Nanobody Mutations Against a Cold-Shock Domain

A tyrosine lies among three phenylalanines on the strands of the target, a cold-shock domain (CSD) protein from Thermoplasmata, with charged loops nearby. Every structure and binding effect described here is a computational prediction, with no measurement behind it.

Target sequence: MNDRLRELLNPVVGLCRDCEEELKDKMKCAMCGRDLYSYEGKVYECPICGNFYCSECWEKMEGHEIYKGVIKRWFEKRNYGFIKSKKFRKDVFIHADDADFIPEVGEKVEFEVEDTDRGPRARKIRKAK

Starting nanobody: EVQLVESGGGLVQPGGSLRLSCAASGFTFSDYVMAWFRQAPGKEREGVSGIRTYDGRTYYADSVKGRFTISSDNAKNTVYLQMNSLRPEDTAVYYCARSDYGGYLPDYDDGMTYWGKGTLVTVSS

Modelled complex:
Amino acid sequence: MNDRLRELLNPVVGLCRDCEEELKDKMKCAMCGRDLYSYEGKVYECPICGNFYCSECWEKMEGHEIYKGVIKRWFEKRNYGFIKSKKFRKDVFIHADDADFIPEVGEKVEFEVEDTDRGPRARKIRKAK
Amino acid sequence: EVQLVESGGGLVQPGGSLRLSCAASGFTFSDYVMAWFRQAPGKEREGVSGIRTYDGRTYYADSVKGRFTISSDNAKNTVYLQMNSLRPEDTAVYYCARSDYGGYLPDYDDGMTYWGKGTLVTVSS
């Protein structure tokens, strides 16, 4: 039982049987239906709707905006380059470690953006259809 | 024509300070990433510090963090590098550079498109 569920089921406070049954129904991921009592990962509660989610589904539901662009430059010796995207005024940094393919200039890509201490960097980069 | 002119280099004792300036012309200064690089004799040119002129975000190489400060004066189209607590290993030719690519501050010189001629900094007893 993860720490969040343990807090919700605090045995010192005690729960009536009806309250416990209601919590068991809520201890399933609202997206995939996974049993959260047995889930080894972190469990999330939506502060708006009160539903619980497993970490895998919570990450998918985060507003990770998916951007599209074209690899504009690639510096093969150092495995980095830049993506041109209409959604960004400046080109977005790409490193080979964040791509599931060998980057080439002209390749159309989809990606997420992480704001780092060096600036915006593309993450989870894949070829676009 | 894009021009980058460094100044402020010289001879200084260990523990001393210098302030480098890079006067920029021929472009809209607030649209770019500006950086300082240095090259010691017999070594590859390495990144020192960078600044995004349009929002002031900065980057420092680990070897200079806490000792060097990059800044810009957009009204004067000038980037500064304040170098404090100088060490002999800081001896190098210091170059000002401009990147045309993105708002990311790269470590490597091949992401830079324009370079100054450099100013020599010598840290010696």

Residues are numbered sequentially along each chain, without an antibody numbering scheme. Mutations are always in the binder, and each mutant is built from and compared with the incumbent, the best design so far. The starting design is the first incumbent, although it has no reliable placement on the target.

When Y101R is introduced into CDR3, predicted binding weakens. Neither version docks convincingly, so contacts cannot explain the difference, and Tyr101 stays.

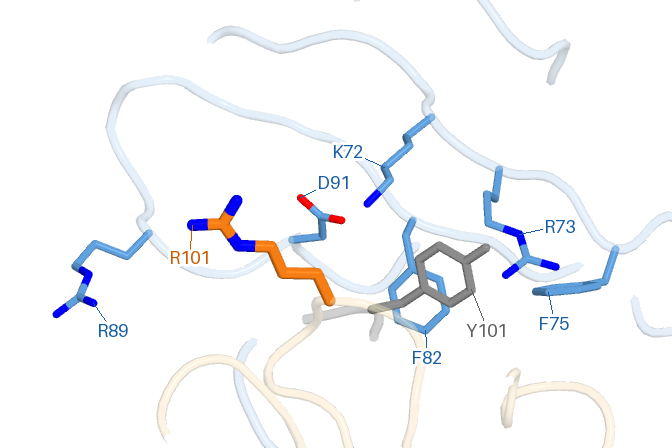
Y101R with target Arg73, Phe75 and Phe82, showing the old side chain in gray, the new in orange and target residues in blue. The close-ups each come from a single predicted structure, whose polar contacts are dashed; some don't hold up in repeat predictions, and the text doesn't count them.

D107P, also in CDR3, gives a likely better binder. A credible pose appears, with Pro107 against target Tyr80 and Phe93. Proline removes a charge beside these rings and restricts the backbone, and either effect could help the loop settle. This mutant becomes the incumbent.

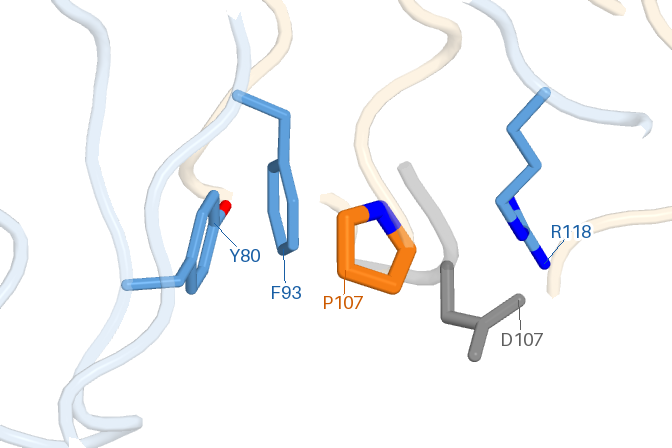
D107P with target Tyr80, Phe93 and Arg118.

Y101R on this new background classifies as strongly affinity-reducing in the prediction. Tyr101 lies against target Lys72, Arg73, Phe75 and Phe82 and hydrogen-bonds to Arg73, whereas the mutant has no dependable pose. A positive side chain probably sits poorly beside that lysine and arginine.

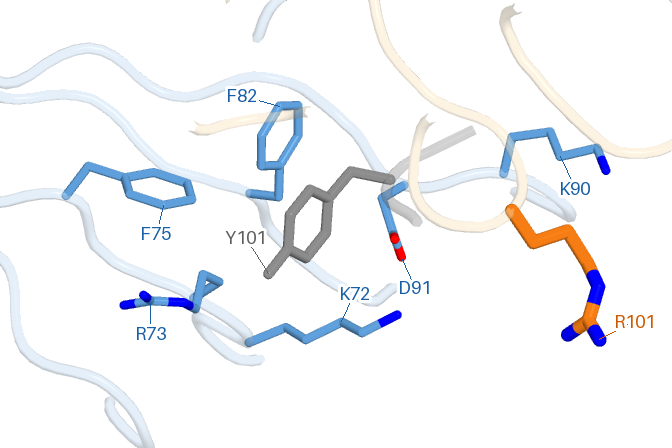
Y101R overlaid on the earlier design's pose, with target Lys72, Arg73, Phe75 and Phe82.

With Y108W in CDR3, modelled binding is essentially unchanged. The larger ring keeps target Arg78 and Tyr80 and reaches Phe93. Elsewhere, binder Pro107 trades Tyr80 for Arg118, Tyr104 leaves Phe82, and the Pro106 backbone loses its hydrogen bond to Arg118. Gains and losses seem to cancel, and the incumbent stays.

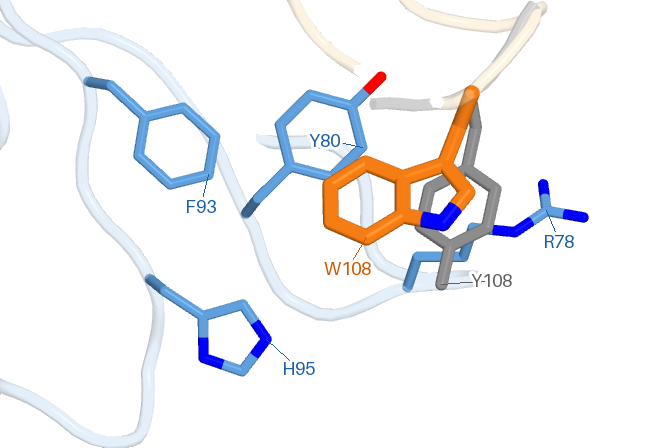
Y108W with target Arg78, Tyr80 and Phe93.

L105R in CDR3 makes a likely poorer binder. Leu105 rests on target Arg118 and hydrogen-bonds to it through the backbone. The mutant cannot be placed reliably, plausibly because it brings two positive charges together.

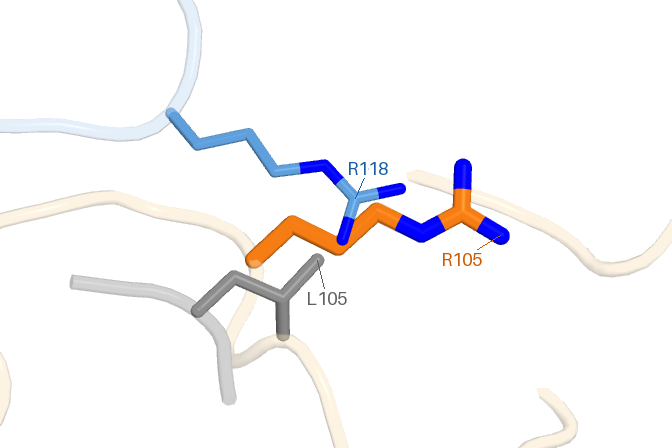
L105R with target Arg118.

The CDR3 mutation P106L is classed as affinity-enhancing by the prediction. Pro106 touches only Phe82 among the target's rings, while leucine spans Tyr80, Phe82 and Phe93. Binder Asp109 gains a salt bridge to Arg78, and Pro107 shifts from Tyr80 to Arg118. Fuller hydrophobic coverage appears to outweigh the losses, which include hydrogen bonds from binder positions 59 and 106 to Arg118 and Tyr104's contact with Phe82. Leu106 joins Pro107 in the incumbent.

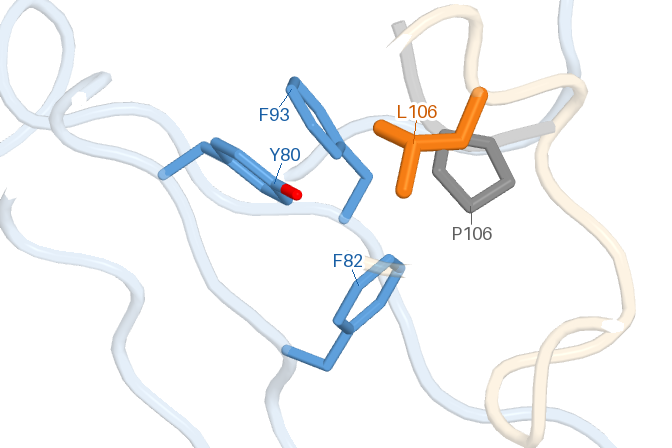
P106L with target Tyr80, Phe82 and Phe93.

Introducing G102D into CDR3 weakens predicted binding. Gly102 only grazes target Lys90 and Asp91. Aspartate forms a salt bridge with the lysine but also approaches Asp91, and that repulsion may cost more than the bridge returns, even with binder Tyr59 regaining its hydrogen bond to Arg118.

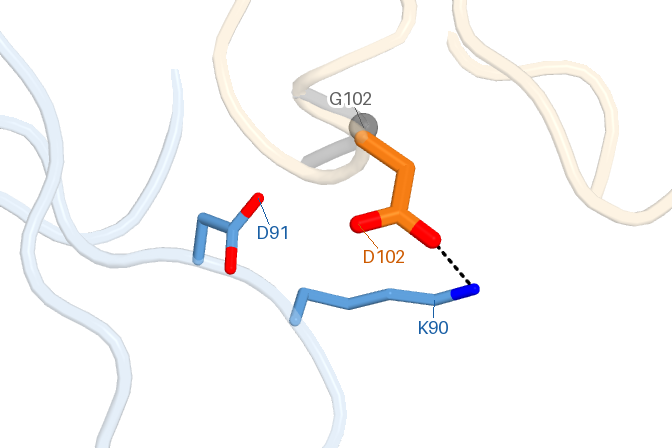
G102D with target Lys90 and Asp91.

Y108W, now alongside Leu106, yields a likely better binder. Tryptophan again adds target Phe93 to Arg78 and Tyr80, this time without losses elsewhere. That probably explains the different result: a mutation's value depends on its neighbors. Trp108 is carried forward.

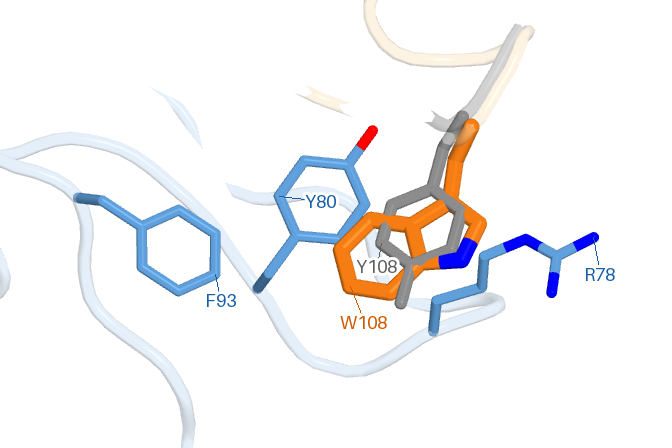
Y108W with target Arg78, Tyr80 and Phe93.

The Y101E mutant is predicted to be affinity-neutral. Glutamate gives up tyrosine's packing on target Lys72 and Phe75, keeps Phe82, and turns the hydrogen bond to Arg73 into a salt bridge. It also comes near the negative Asp91. The exchange looks roughly even, and Tyr101 remains.

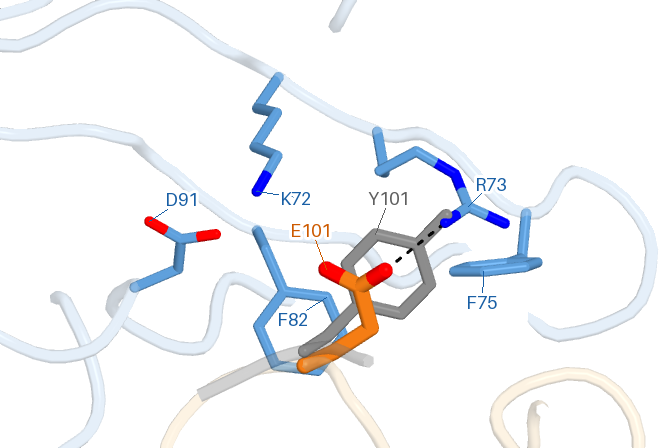
Y101E with target Arg73, Phe82 and Asp91.

When Y101E/G111Y/T113S are introduced together into CDR3, computed binding falls sharply. Glu101 bridges target Lys72 and Arg73, still near Asp91. Tyr111 keeps glycine's backbone hydrogen bond to Tyr80 and adds Phe82, while Ser113 brushes Arg73. Despite further gains in CDR3, binder Arg57 in CDR2 loses its bonds to target Asp115 and Thr116. That loss may matter most, but no single mutation can be blamed.

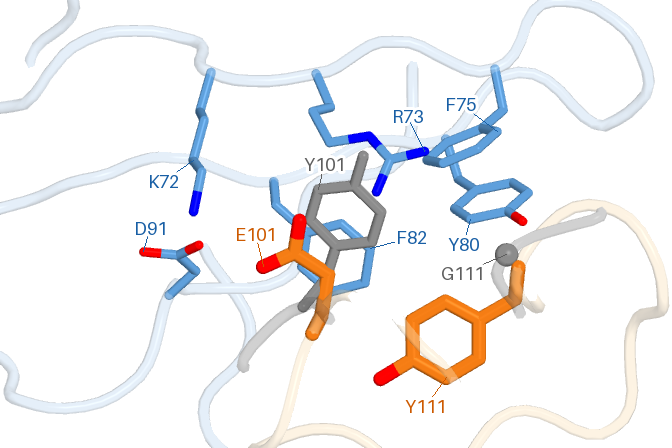
Y101E and G111Y with target Lys72, Arg73, Tyr80, Phe82 and Asp91.

Y59D in CDR2 is likely a far poorer binder than the incumbent. Tyr59 lies against target Arg118, and with aspartate the pose becomes uncertain. The charge looks complementary, but a short carboxylate apparently cannot replace the broad face of a ring.

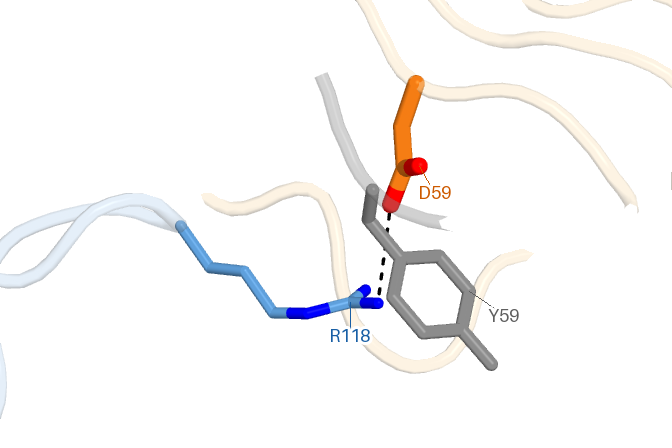
Y59D with target Arg118.

R57E, also in CDR2, is modelled as strongly affinity-reducing. Arg57 makes a salt bridge with target Asp115 and a hydrogen bond to the Thr116 backbone. Glutamate would face that aspartate with a like charge, a plausible reason why no convincing pose remains.

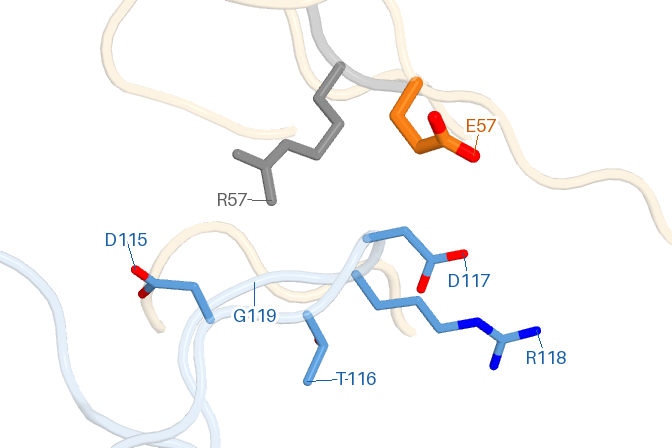
R57E with target Asp115, Thr116 and Asp117.

Putting D110L into CDR3 greatly weakens predicted binding. Asp110 contacts target Phe75 and Tyr80 and hydrogen-bonds to the tyrosine. Leucine might seem suited to those rings, but it cannot make that bond, and the mutant fails to dock reliably. This position seems to need a polar partner.

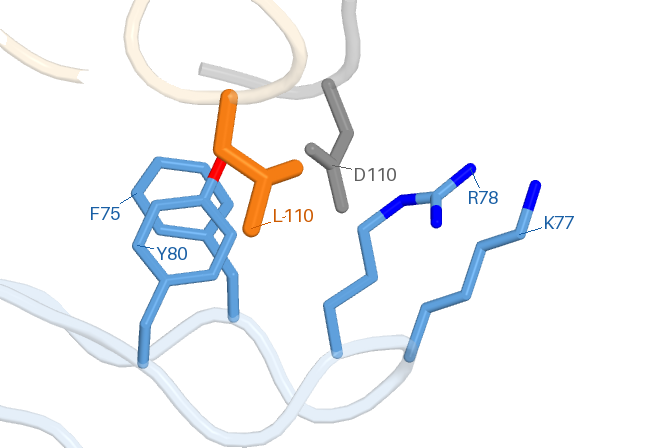
D110L overlaid on the earlier design's pose, with target Phe75, Arg78 and Tyr80.

L105Y gives a likely much poorer binder. Leucine's packing and backbone bonds at target Arg118 give way to an uncertain pose. Since both arginine and uncharged tyrosine fare badly here, charge cannot be the whole explanation, and the position may demand leucine's size and shape.

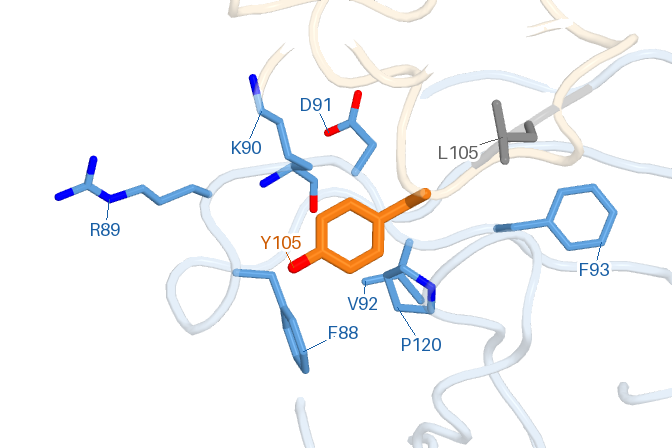
L105Y overlaid on the earlier design's pose, with target Lys90, Phe93 and Pro120.

R52Y/Y54S/G102A, spanning CDR2 and CDR3, is predicted to be affinity-enhancing. Position 52 moves from grazing target Arg118, Gly119 and Pro120 to grazing Lys90, and Ser54 gives up tyrosine's contact with Lys90. Ala102 packs against Phe82 without the charge that aspartate brought. Binder Tyr101 loses Phe75 and its hydrogen bond to Arg73 but pairs backbones with target Asp91. Binder Asp100 gains a backbone hydrogen bond to Lys90, and Arg57 meets Arg118 as Pro107 withdraws. CDR3 may be better seated, although the credit cannot be divided. All three mutations enter the incumbent.

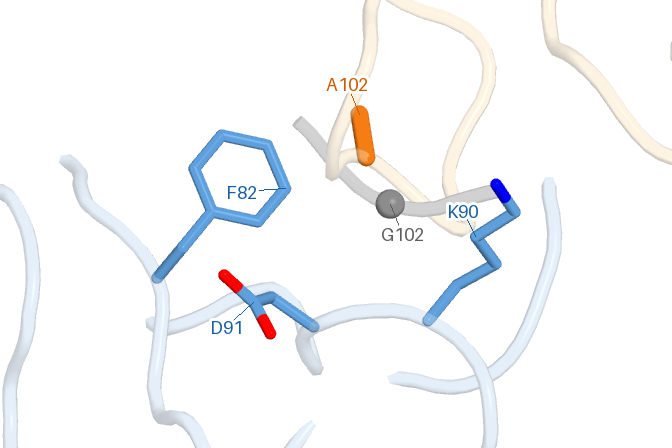
G102A with target Phe82, Lys90 and Asp91.

When Y101E is introduced into this incumbent, predicted binding drops steeply. Tyr101 now packs against target Asp91 as well as Arg73 and Phe82. Glutamate keeps the backbone pairing and bridges Lys72 and Arg73, but again sets its charge near Asp91. Binder Gly103 loses its backbone bond to Asp91, and Arg57 its bond to Thr116. The reseated loop may tolerate the repulsion less well than before.

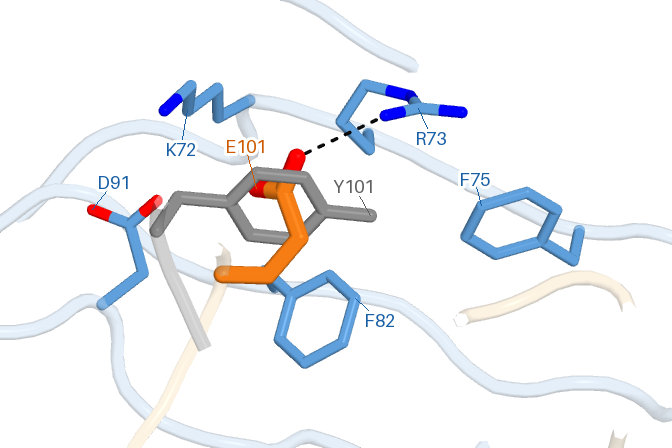
Y101E with target Lys72, Arg73, Phe82 and Asp91.

Y101R/L106K/P107Y in CDR3 is likely a far poorer binder, with no trustworthy pose. Arg101 repeats a substitution that is unfavorable alone, Lys106 puts a charge where leucine covers three target rings, and Tyr107 replaces a proline that now only skims Arg118. Their separate contributions are unknown.

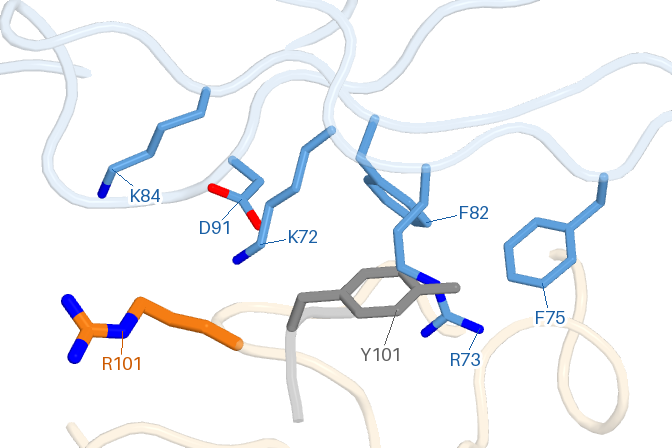
Y101R with target Lys72, Arg73, Phe82 and Asp91.

W108I classifies as strongly affinity-reducing in the model. In this incumbent Trp108 lies against target Arg78 and Tyr80, and with isoleucine the docking becomes unreliable. Both tyrosine and tryptophan support a pose here, which suggests that a flat aromatic surface matters more than hydrophobicity alone.

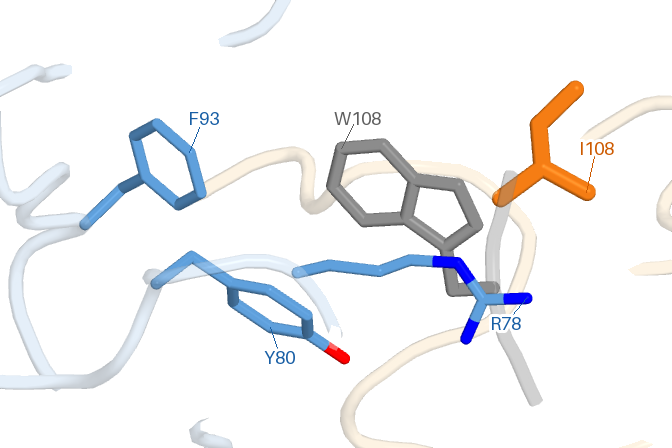
W108I overlaid on the earlier design's pose, with target Arg78, Tyr80 and Phe93.

The best design overall carries R52Y/Y54S/G102A/P106L/D107P/Y108W. It is predicted to bind far better than the start, with moderate confidence in the interface.

Final nanobody: EVQLVESGGGLVQPGGSLRLSCAASGFTFSDYVMAWFRQAPGKEREGVSGIYTSDGRTYYADSVKGRFTISSDNAKNTVYLQMNSLRPEDTAVYYCARSDYAGYLLPWDDGMTYWGKGTLVTVSS

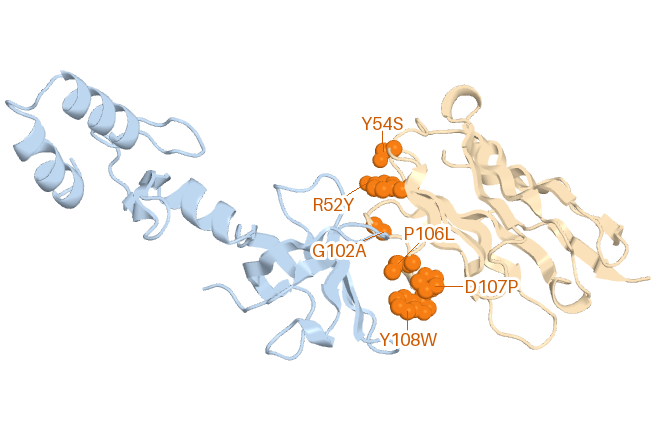
The final complex, with the target pale blue, the binder pale orange and side chains that differ from the start as orange spheres.

The predictions favor a CDR3 that covers target Tyr80, Phe82 and Phe93, with leucine at binder position 106, proline at 107 and an aromatic ring, preferably tryptophan, at 108. They favor tyrosine at 101 and a small, uncharged residue at 102, where the loop pairs its backbone with target Asp91. Around the rings, binder Asp110 supplies a hydrogen bond to Tyr80 and a salt bridge to Arg78, and Asp31 in CDR1 bridges Arg89. At the target's Arg118 loop, the preferred partners are Leu105, Tyr59 and Arg57, which also pairs with target Asp115.

The predictions disfavor arginine at binder positions 101 and 105, acids at 57, 59 and 102, tyrosine at 105, and aliphatic replacements for Trp108 or Asp110. Glutamate at 101 at best breaks even. On this target, a new salt bridge appears to be a poor bargain when it costs packing or brings a like charge close.